# Fitting a minibinder to Lentisphaera oligoribonuclease

This site on oligoribonuclease from Lentisphaera mixes oily and aromatic side chains with charged groups and exposed backbone. A binder must cover the oily surface while compensating any polar group it takes away from water. All structures and outcomes here are computed rather than measured, so read every change in binding as a prediction.

Target sequence: MNKLFWIDMEMTGLDPDENRILEIAILITDHKLDIIDRFHAVIRTPKAILDGMDEWNTRTHTSNGLVKEAVNGRFIQEVEIDLLNLADKHFANKQIFLCGSSLSLDRMFIEKFMPSFAKKLHYRIVDVSSWKAIFQTFLDLRFHKQDAHRAMNDIEESLRELKLYLSYIDSDKLPEVLNLNL

Starting binder: ARRVTVSEFVALIMEEAPRRLRAAKAAVRRRGRAGRSRGVTDADVRRALRRAERENRDFVGNQLFLLALLFG

Modelled complex:
């Protein structure tokens, strides 16, 4: 019944006005966090944009192979059509709550470069990094990502991170605040 | 790390929220003071403080929403 739309993206930098999406990875999971569909694309990125990346992005995306793949990547307009089809397949006319880690930047790039997909998104984001703050602050539990900076690897790690946190939460009768607020 | 119930985890979210808001407001005020030479006004700071309050409510709502999706 309840499905989650997991997304991670790699970008050439932080400002959408000067940068581009390099890579998109999506996992669709059920409410038990079992993967029921997936999508991956590397985005065709202009050479001038790749050549203009800062030192960290140049080193990172060259060493993990993403720069080489992005030269021959798919056009963003074609990828957006595939995302719309994936969204229709699993969510039909329901708005999508993006799941992942630190998605504010990702959302900015989606709004600029994939506006048709952006229209399907609910404003709420399901952000695993918010749970990270709670577990680190109150429960002294830390999750260490390999942080490959490749979108599929990184979104799989975010899913593993949520699974770790859930393994420390025991079900009880659902609190009234969850019934009233959602 | 100890285990918690869903109810205990909700309580931790509610405890963390005001701590996050105070830190965010302090950061807004520091950036406002540092930005005076660039033309940042008191009105700019007030708008940023209201944004911080809104974002903190969204922090709480998003975590509660995820719990409801997973346990509801």
């Amino acid at each position: 019944m309840n499905k989650l739309f997991w997304i991670d993206m790699e970008m050439t930098g932080l400002d959408p006005d000067e940068n581009r999406i390099l890579e998109i990875a999506i996992l669709i999971t059920d409410h038990k966090l079992d993967i029921i569909d997936r999508f991956h694309a590397v985005i065709r990125t202009p050479k001038a944009i790749l050549d203009g990346m800062d030192e960290w992005n140049t080193r990172t995306h060259t060493s993990n192979g993403l720069v080489k793949e992005a030269v021959n990547g798919r056009f963003i307009q074609e990828v957006e059509i595939d995302l719309l089809n994936l969204a229709d397949k699993h969510f039909a006319n329901k708005q999508i709550f993006l799941c992942g880690s630190s998605l504010s930047l990702d959302r900015m790039f989606i709004e600029k470069f994939m506006p048709s997909f952006a229209k399907k998104l609910h404003y709420r984001i399901v952000d695993v990094s918010s749970w990270k703050a709670i577990f680190q602050t109150f429960l002294d539990l830390r999750f260490h990502k390999q942080d490959a900076h490749r979108a599929m690897n990184d979104i799989e790690e975010s899913l593993r991170e949520l699974k770790l946190y859930l393994s420390y939460i025991d079900s009880d009768k659902l609190p009234e605040v969850l019934n009233l607020n959602l | 790390a100890r285990r918690v119930t869903v109810s205990e985890f909700v309580a931790l979210i509610m405890e963390e929220a005001p701590r996050r808001l105070r830190a965010a407001k302090a950061a807004v005020r520091r950036r406002g003071r540092a930005g005076r030479s660039r033309g940042v006004t008191d009105a700019d700071v007030r708008r940023a403080l209201r944004r911080a309050e809104r974002e903190n409510r969204d922090f709480v709502g998003n975590q509660l929403f995820l719990l409801a999706l997973l346990f509801g």

Each trial alters the parent sequence, meaning the best design so far. Substitutions always refer to the binder.

## Trial 1

Q: Is the R3N/L12Y variant predicted to bind more tightly than the parent sequence?

A: No, far more weakly, so it is dropped. In the binder's opening loop, Asn3 hydrogen-bonds to target Asp170 but loses arginine's salt bridge there and its bond to the Ser167 backbone. In helix 1, Tyr12 keeps target Ile134 and Phe138 but loses Leu139. Either change could be responsible.

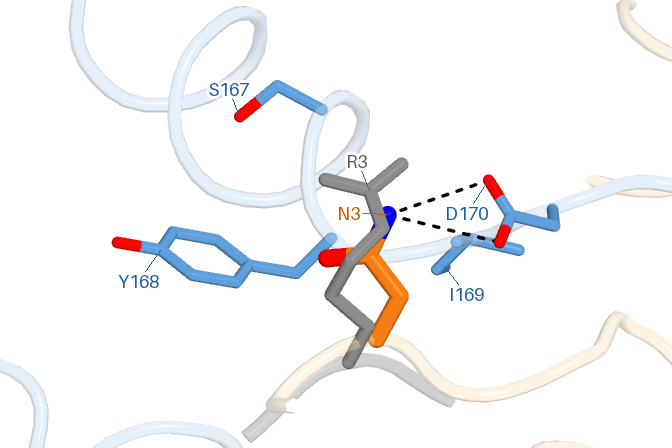
R3N near target Ser167 and Asp170, with the old side chain gray, the new one orange and target residues blue. In every panel, a dashed line is a polar contact in that particular model; only those that persist from model to model count as bonds in the text.

## Trial 2

Q: Does E16L/L64K weaken or strengthen modelled binding?

A: Neither; it holds about steady, and the parent sequence stays. Leu16 in helix 1 adds target Ala133 to the contacts with Ile134 and Phe138. In helix 2, Lys64 only grazes target Leu178, where leucine rested. A gain may offset a loss, or both may matter little.

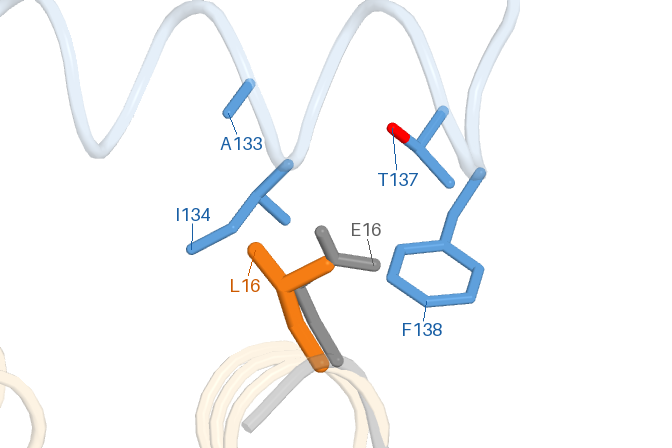
E16L beside target Ala133, Ile134 and Phe138.

## Trial 3

Q: Is T5H/V6Y expected to make the binder less effective?

A: Yes, less effective, and it is discarded. His5 in the loop keeps a hydrogen bond to target Asp172. Tyr6, starting helix 1, trades target Pro175 for Ile169, Ser171 and Leu178. Binder Ser7 loses its bond to Asp172, suggesting that the larger rings disturb the local fit.

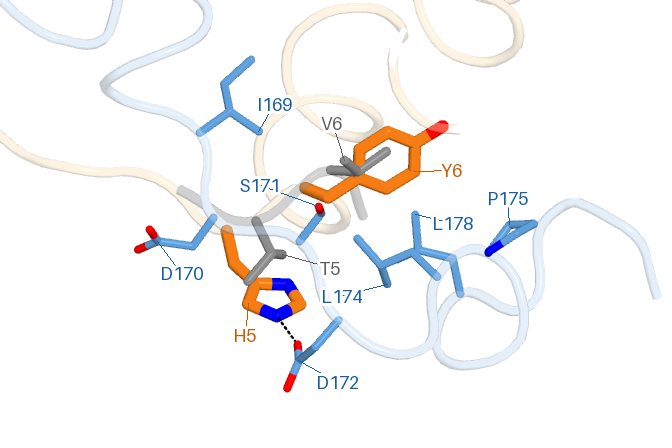
T5H/V6Y near target Ile169, Asp172 and Pro175.

## Trial 4

Q: Does R3S/T5E give tighter predicted binding?

A: No, much weaker, so the parent sequence stands. Ser3 loses the salt bridge to target Asp170, and Glu5 loses the hydrogen bond to target Asp172. Binder Val6 and Ser7 also lose their bonds to these aspartates. Removing positive charge and adding negative charge plausibly loosens the loop from this acidic stretch.

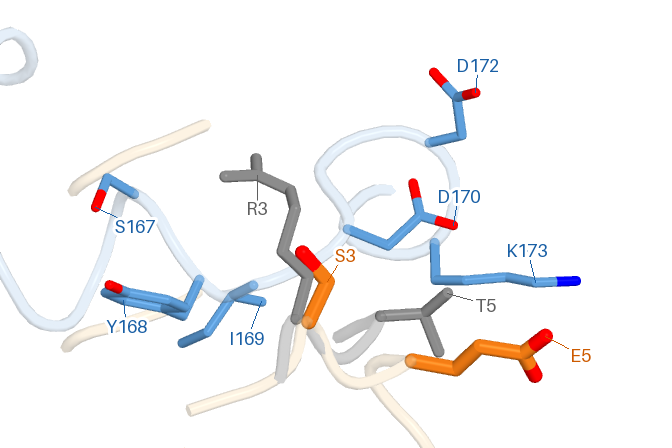
R3S/T5E near target Tyr168, Asp170 and Asp172.

## Trial 5

Q: Does E16L/L69I weaken or strengthen computed binding?

A: It strengthens it, and becomes the parent sequence. Leu16 again reaches target Ala133, while binder Arg19 meets target Phe138. In helix 2, Ile69 settles against target Leu4, which leucine only brushed. Better hydrophobic coverage may explain the gain, though neither substitution is tested alone.

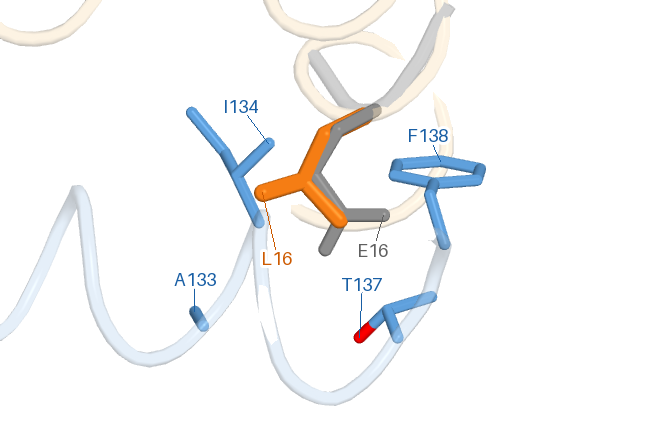
E16L with target Ala133, Ile134, Thr137 and Phe138.

## Trial 6

Q: Is F9M/F71V predicted to make binding less effective?

A: Yes, and it is set aside. Met9 in helix 1 retains target Trp131, Ile134, Phe135 and Ile169. Near the end of helix 2, Val71 loses target Leu166, Ile169 and Ser171. Valine seems too short, and methionine may fill its space less snugly than a ring.

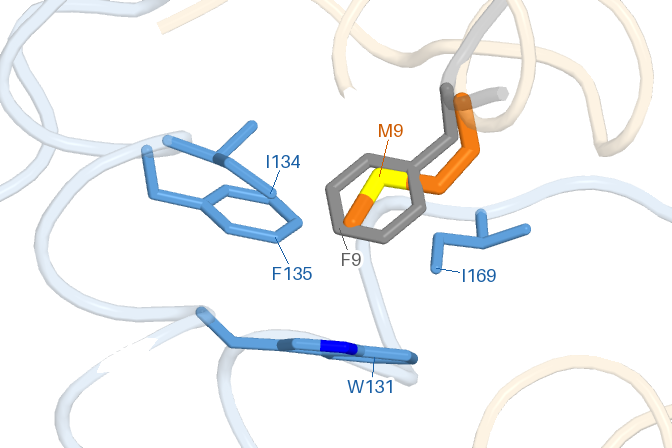
F9M among target Trp131, Ile134, Phe135 and Ile169.

## Trial 7

Q: Is the L64R/L67N variant expected to bind more tightly?

A: No, it fares far worse and is dropped. In the parent sequence, both helix 2 leucines touch target Leu178, and Leu67 also meets target Trp131. The variant cannot be placed reliably, so lost hydrophobic packing is only a plausible explanation.

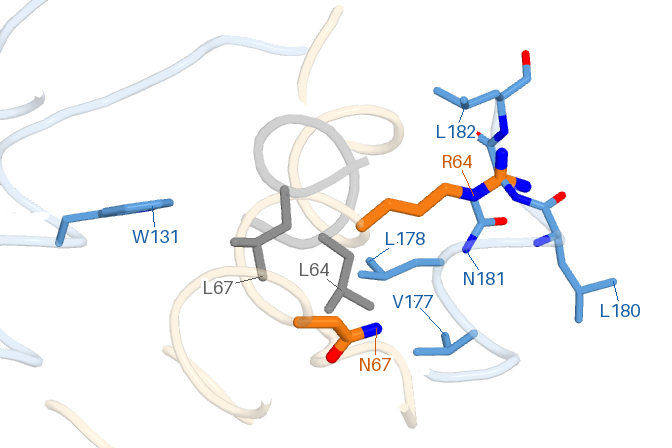
L64R/L67N laid onto the earlier design's pose, near target Trp131 and Leu178.

## Trial 8

Q: Does L12V/A68V weaken or strengthen predicted binding?

A: It weakens it greatly and is not kept. Val68 in helix 2 gains packing against target Leu178, but Val12 loses target Ile134 and Leu139, retaining Phe138. Position 12 may need leucine's longer reach.

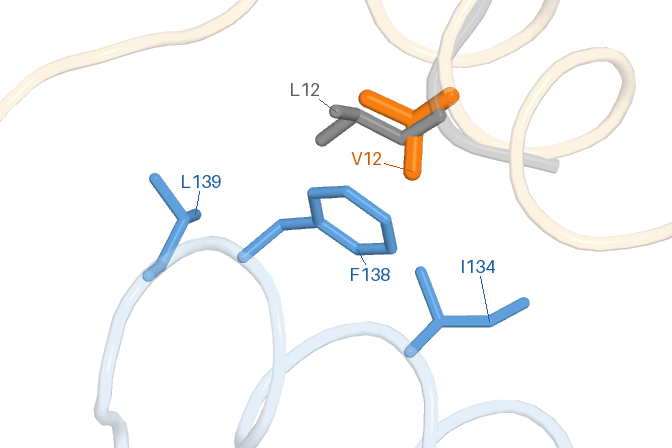
L12V beside target Ile134, Phe138 and Leu139.

## Trial 9

Q: Does R3Y/L67N render the modelled binder less effective?

A: Yes, far less, leaving the parent sequence unchanged. The pair removes the charge facing target Asp170 and the leucine against target Trp131 and Leu178. No dependable binding arrangement emerges, echoing the earlier variant containing L67N.

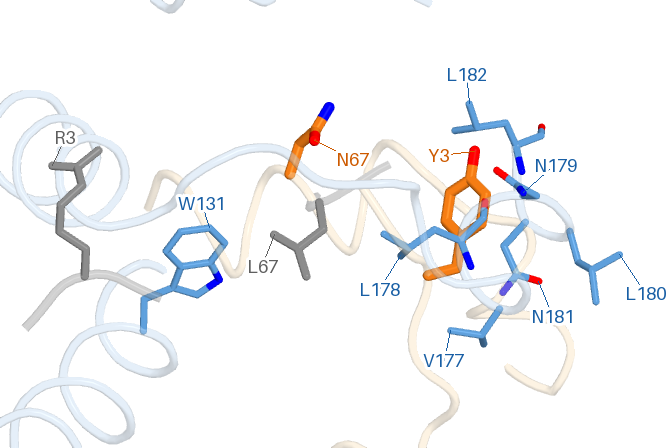
R3Y/L67N overlaid on the earlier design's pose, with target Trp131 and Leu178.

## Trial 10

Q: Is the F59W/L64K variant computed to bind more tightly?

A: Yes, and both substitutions carry forward. Trp59 in helix 2 keeps contact with target Ser130, adds a hydrogen bond to it and reaches Ile134. Lys64 shifts from target Leu178 to Leu180. Tryptophan's larger ring and NH group may suit this partly polar spot, although lysine could also contribute.

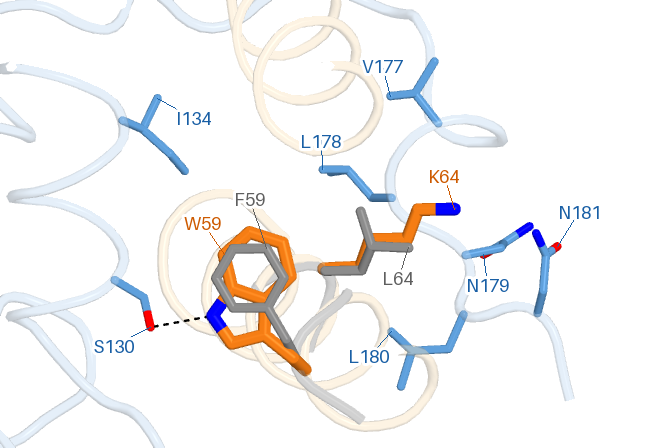
F59W/L64K near target Ser130, Ile134, Leu178 and Leu180.

## Trial 11

Q: Does L12R/E15Y weaken or strengthen expected binding?

A: It weakens it sharply and is discarded. Tyr15 in helix 1 touches target Phe138, as glutamate did. Arg12 loses target Ile134 and Leu139, probably because a charged side chain fits poorly into that oily patch.

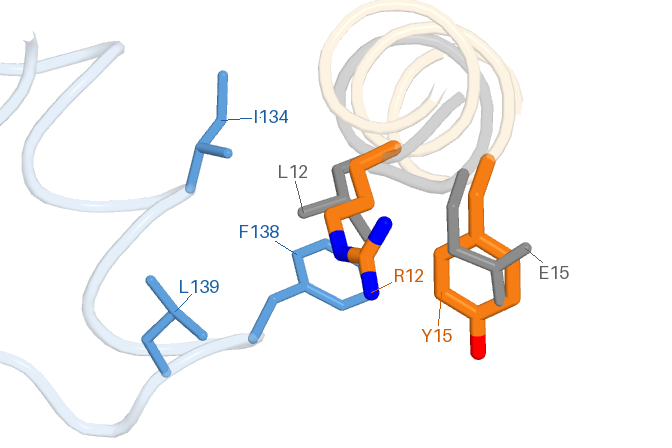
L12R/E15Y beside target Ile134, Phe138 and Leu139.

## Trial 12

Q: Is L12D/N62W predicted to leave the binder less effective?

A: Yes, by a wide margin, so the parent sequence stays. Asp12 puts charge at a hydrophobic position. Trp62 replaces a helix 2 asparagine that hydrogen-bonds to target Arg124 and the Ile125 backbone. Either could hurt, but the variant's placement is too uncertain to reveal new contacts.

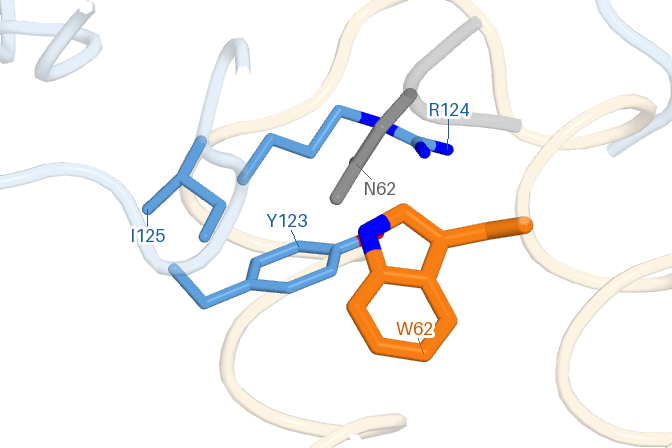
N62W superimposed on the earlier design's pose, near target Tyr123, Arg124 and Ile125.

## Trial 13

Q: Does K64I/L67K tighten modelled binding?

A: No, it is far weaker, and the pair is dropped. Ile64 scarcely reaches target Leu180, and Lys67 loses target Trp131. Binder Leu66, Ile69 and Leu70 shed contacts too, suggesting that charge at position 67 unsettles this end of helix 2.

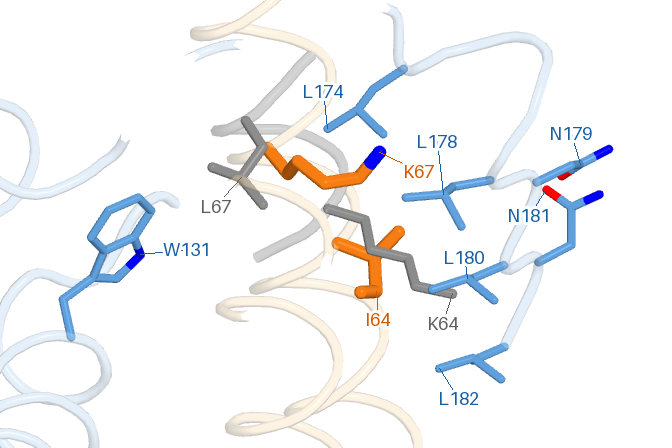
K64I/L67K near target Trp131, Leu178 and Leu180.

## Trial 14

Q: Does R2F/F9M weaken or strengthen computed binding?

A: It weakens it and is not retained. Phe2 in the loop loses target Leu139, while binder Ala1 leaves target Leu141 and Tyr168. Met9 again keeps phenylalanine's partners, so the contacts do not show whether it shares the blame.

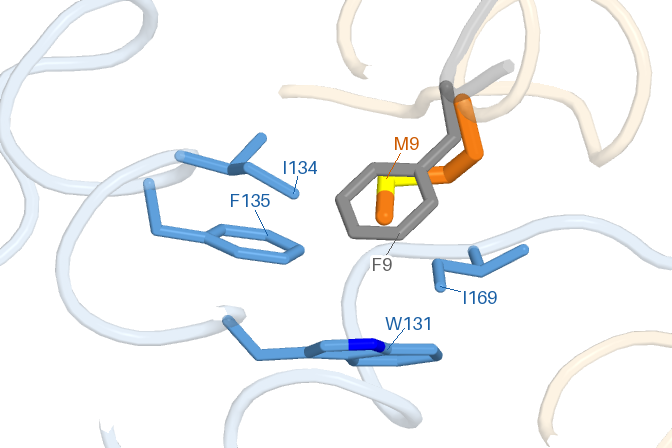
F9M with target Trp131, Ile134, Phe135 and Ile169.

## Trial 15

Q: Is L67F/I69M expected to make binding less effective?

A: Yes, and the parent sequence remains. Phe67 still meets target Trp131, and Met69 adds target Asn2 alongside Leu4. However, binder Trp59, Leu66 and Phe71 lose hydrophobic contacts, so the new shapes may shift helix 2.

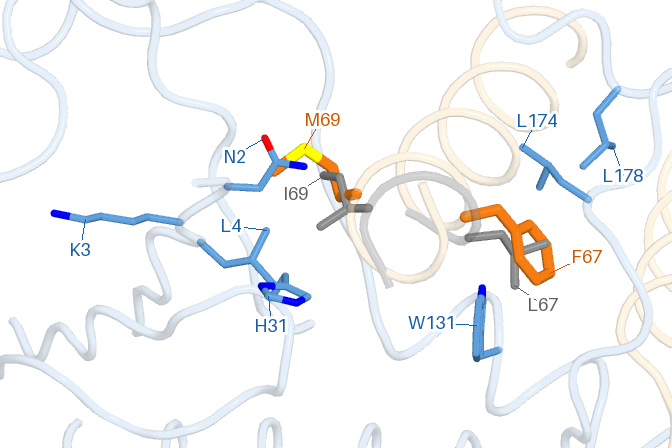
L67F/I69M near target Asn2, Leu4 and Trp131.

## Trial 16

Q: Is the Q63L/L66S variant predicted to bind more tightly?

A: Yes, and it becomes the parent sequence. In helix 2, Leu63 exchanges a hydrogen bond to target Trp131 for packing against that residue and Ser130. Ser66 keeps target Val126 and Trp131 but loses Leu162. Leucine against the aromatic ring may outweigh this and other lost contacts, but the pair's effects cannot be separated.

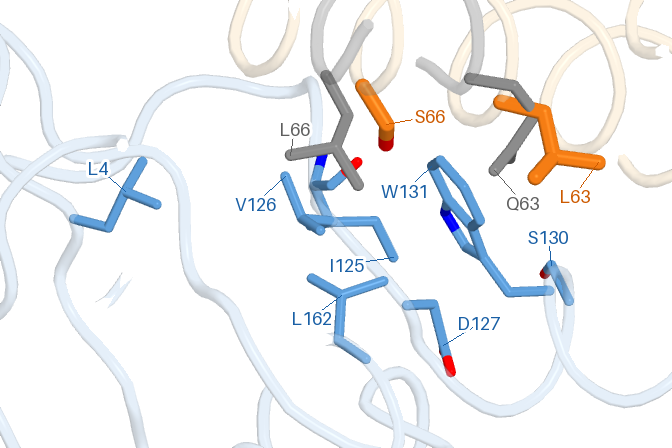
Q63L/L66S among target Val126, Ser130, Trp131 and Leu162.

## Trial 17

Q: Does A1P/L16E weaken or strengthen modelled binding?

A: Neither appreciably, so the parent sequence is kept. Pro1, at the loop's tip, retains target Leu141 and Tyr168. Glu16 gives up target Ala133 while keeping Ile134 and Phe138, suggesting that leucine is not essential here.

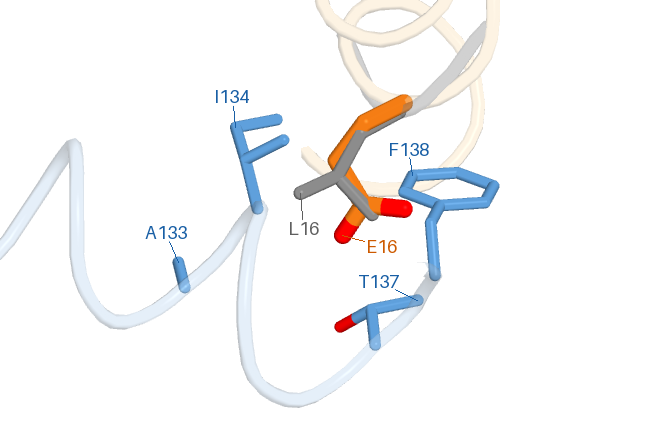
L16E beside target Ala133, Ile134 and Phe138.

## What this target wants from a binder

The best design carries E16L/F59W/Q63L/L64K/L66S/L69I. Its predicted binding is far better than the starting binder's, and its interface is modelled with confidence.

Final sequence: ARRVTVSEFVALIMELAPRRLRAAKAAVRRRGRAGRSRGVTDADVRRALRRAERENRDWVGNLKFSLAILFG

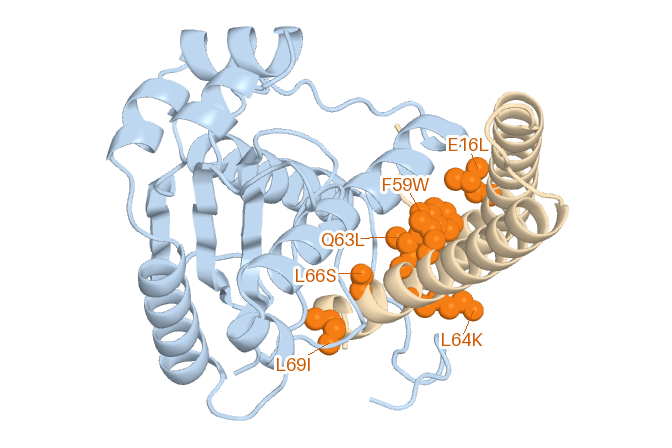
The final complex, with the target pale blue, the binder pale orange and side chains that differ from the start as orange spheres.

Because substitutions come in pairs, preferences at single positions are inferences. The predictions favor a hydrophobic core: binder Phe9 against target Trp131 and Phe135, binder Leu12 against target Ile134, Phe138 and Leu139, and binder Leu63 and Leu67 around target Trp131. They also favor large rings nearby, with binder Trp59 at target Ser130 and binder Phe71 at target Leu166 and Ile169.

Around this core, the favored designs keep polar anchors. Binder Arg3 pairs with target Asp170, binder Val4 and Val6 bond backbone to backbone with the target, and binder Ser7 and Asn62 hydrogen-bond to target Asp172 and Arg124 respectively. Binder positions 16, 64 and 66 appear to accept either oily or polar side chains.

The predictions disfavor removing the positive charge at binder position 3, making the loop more acidic, shrinking, enlarging or charging position 12, and placing polar groups at position 67. Added bulk alone is no guide, since a new contact can come with lost ones elsewhere.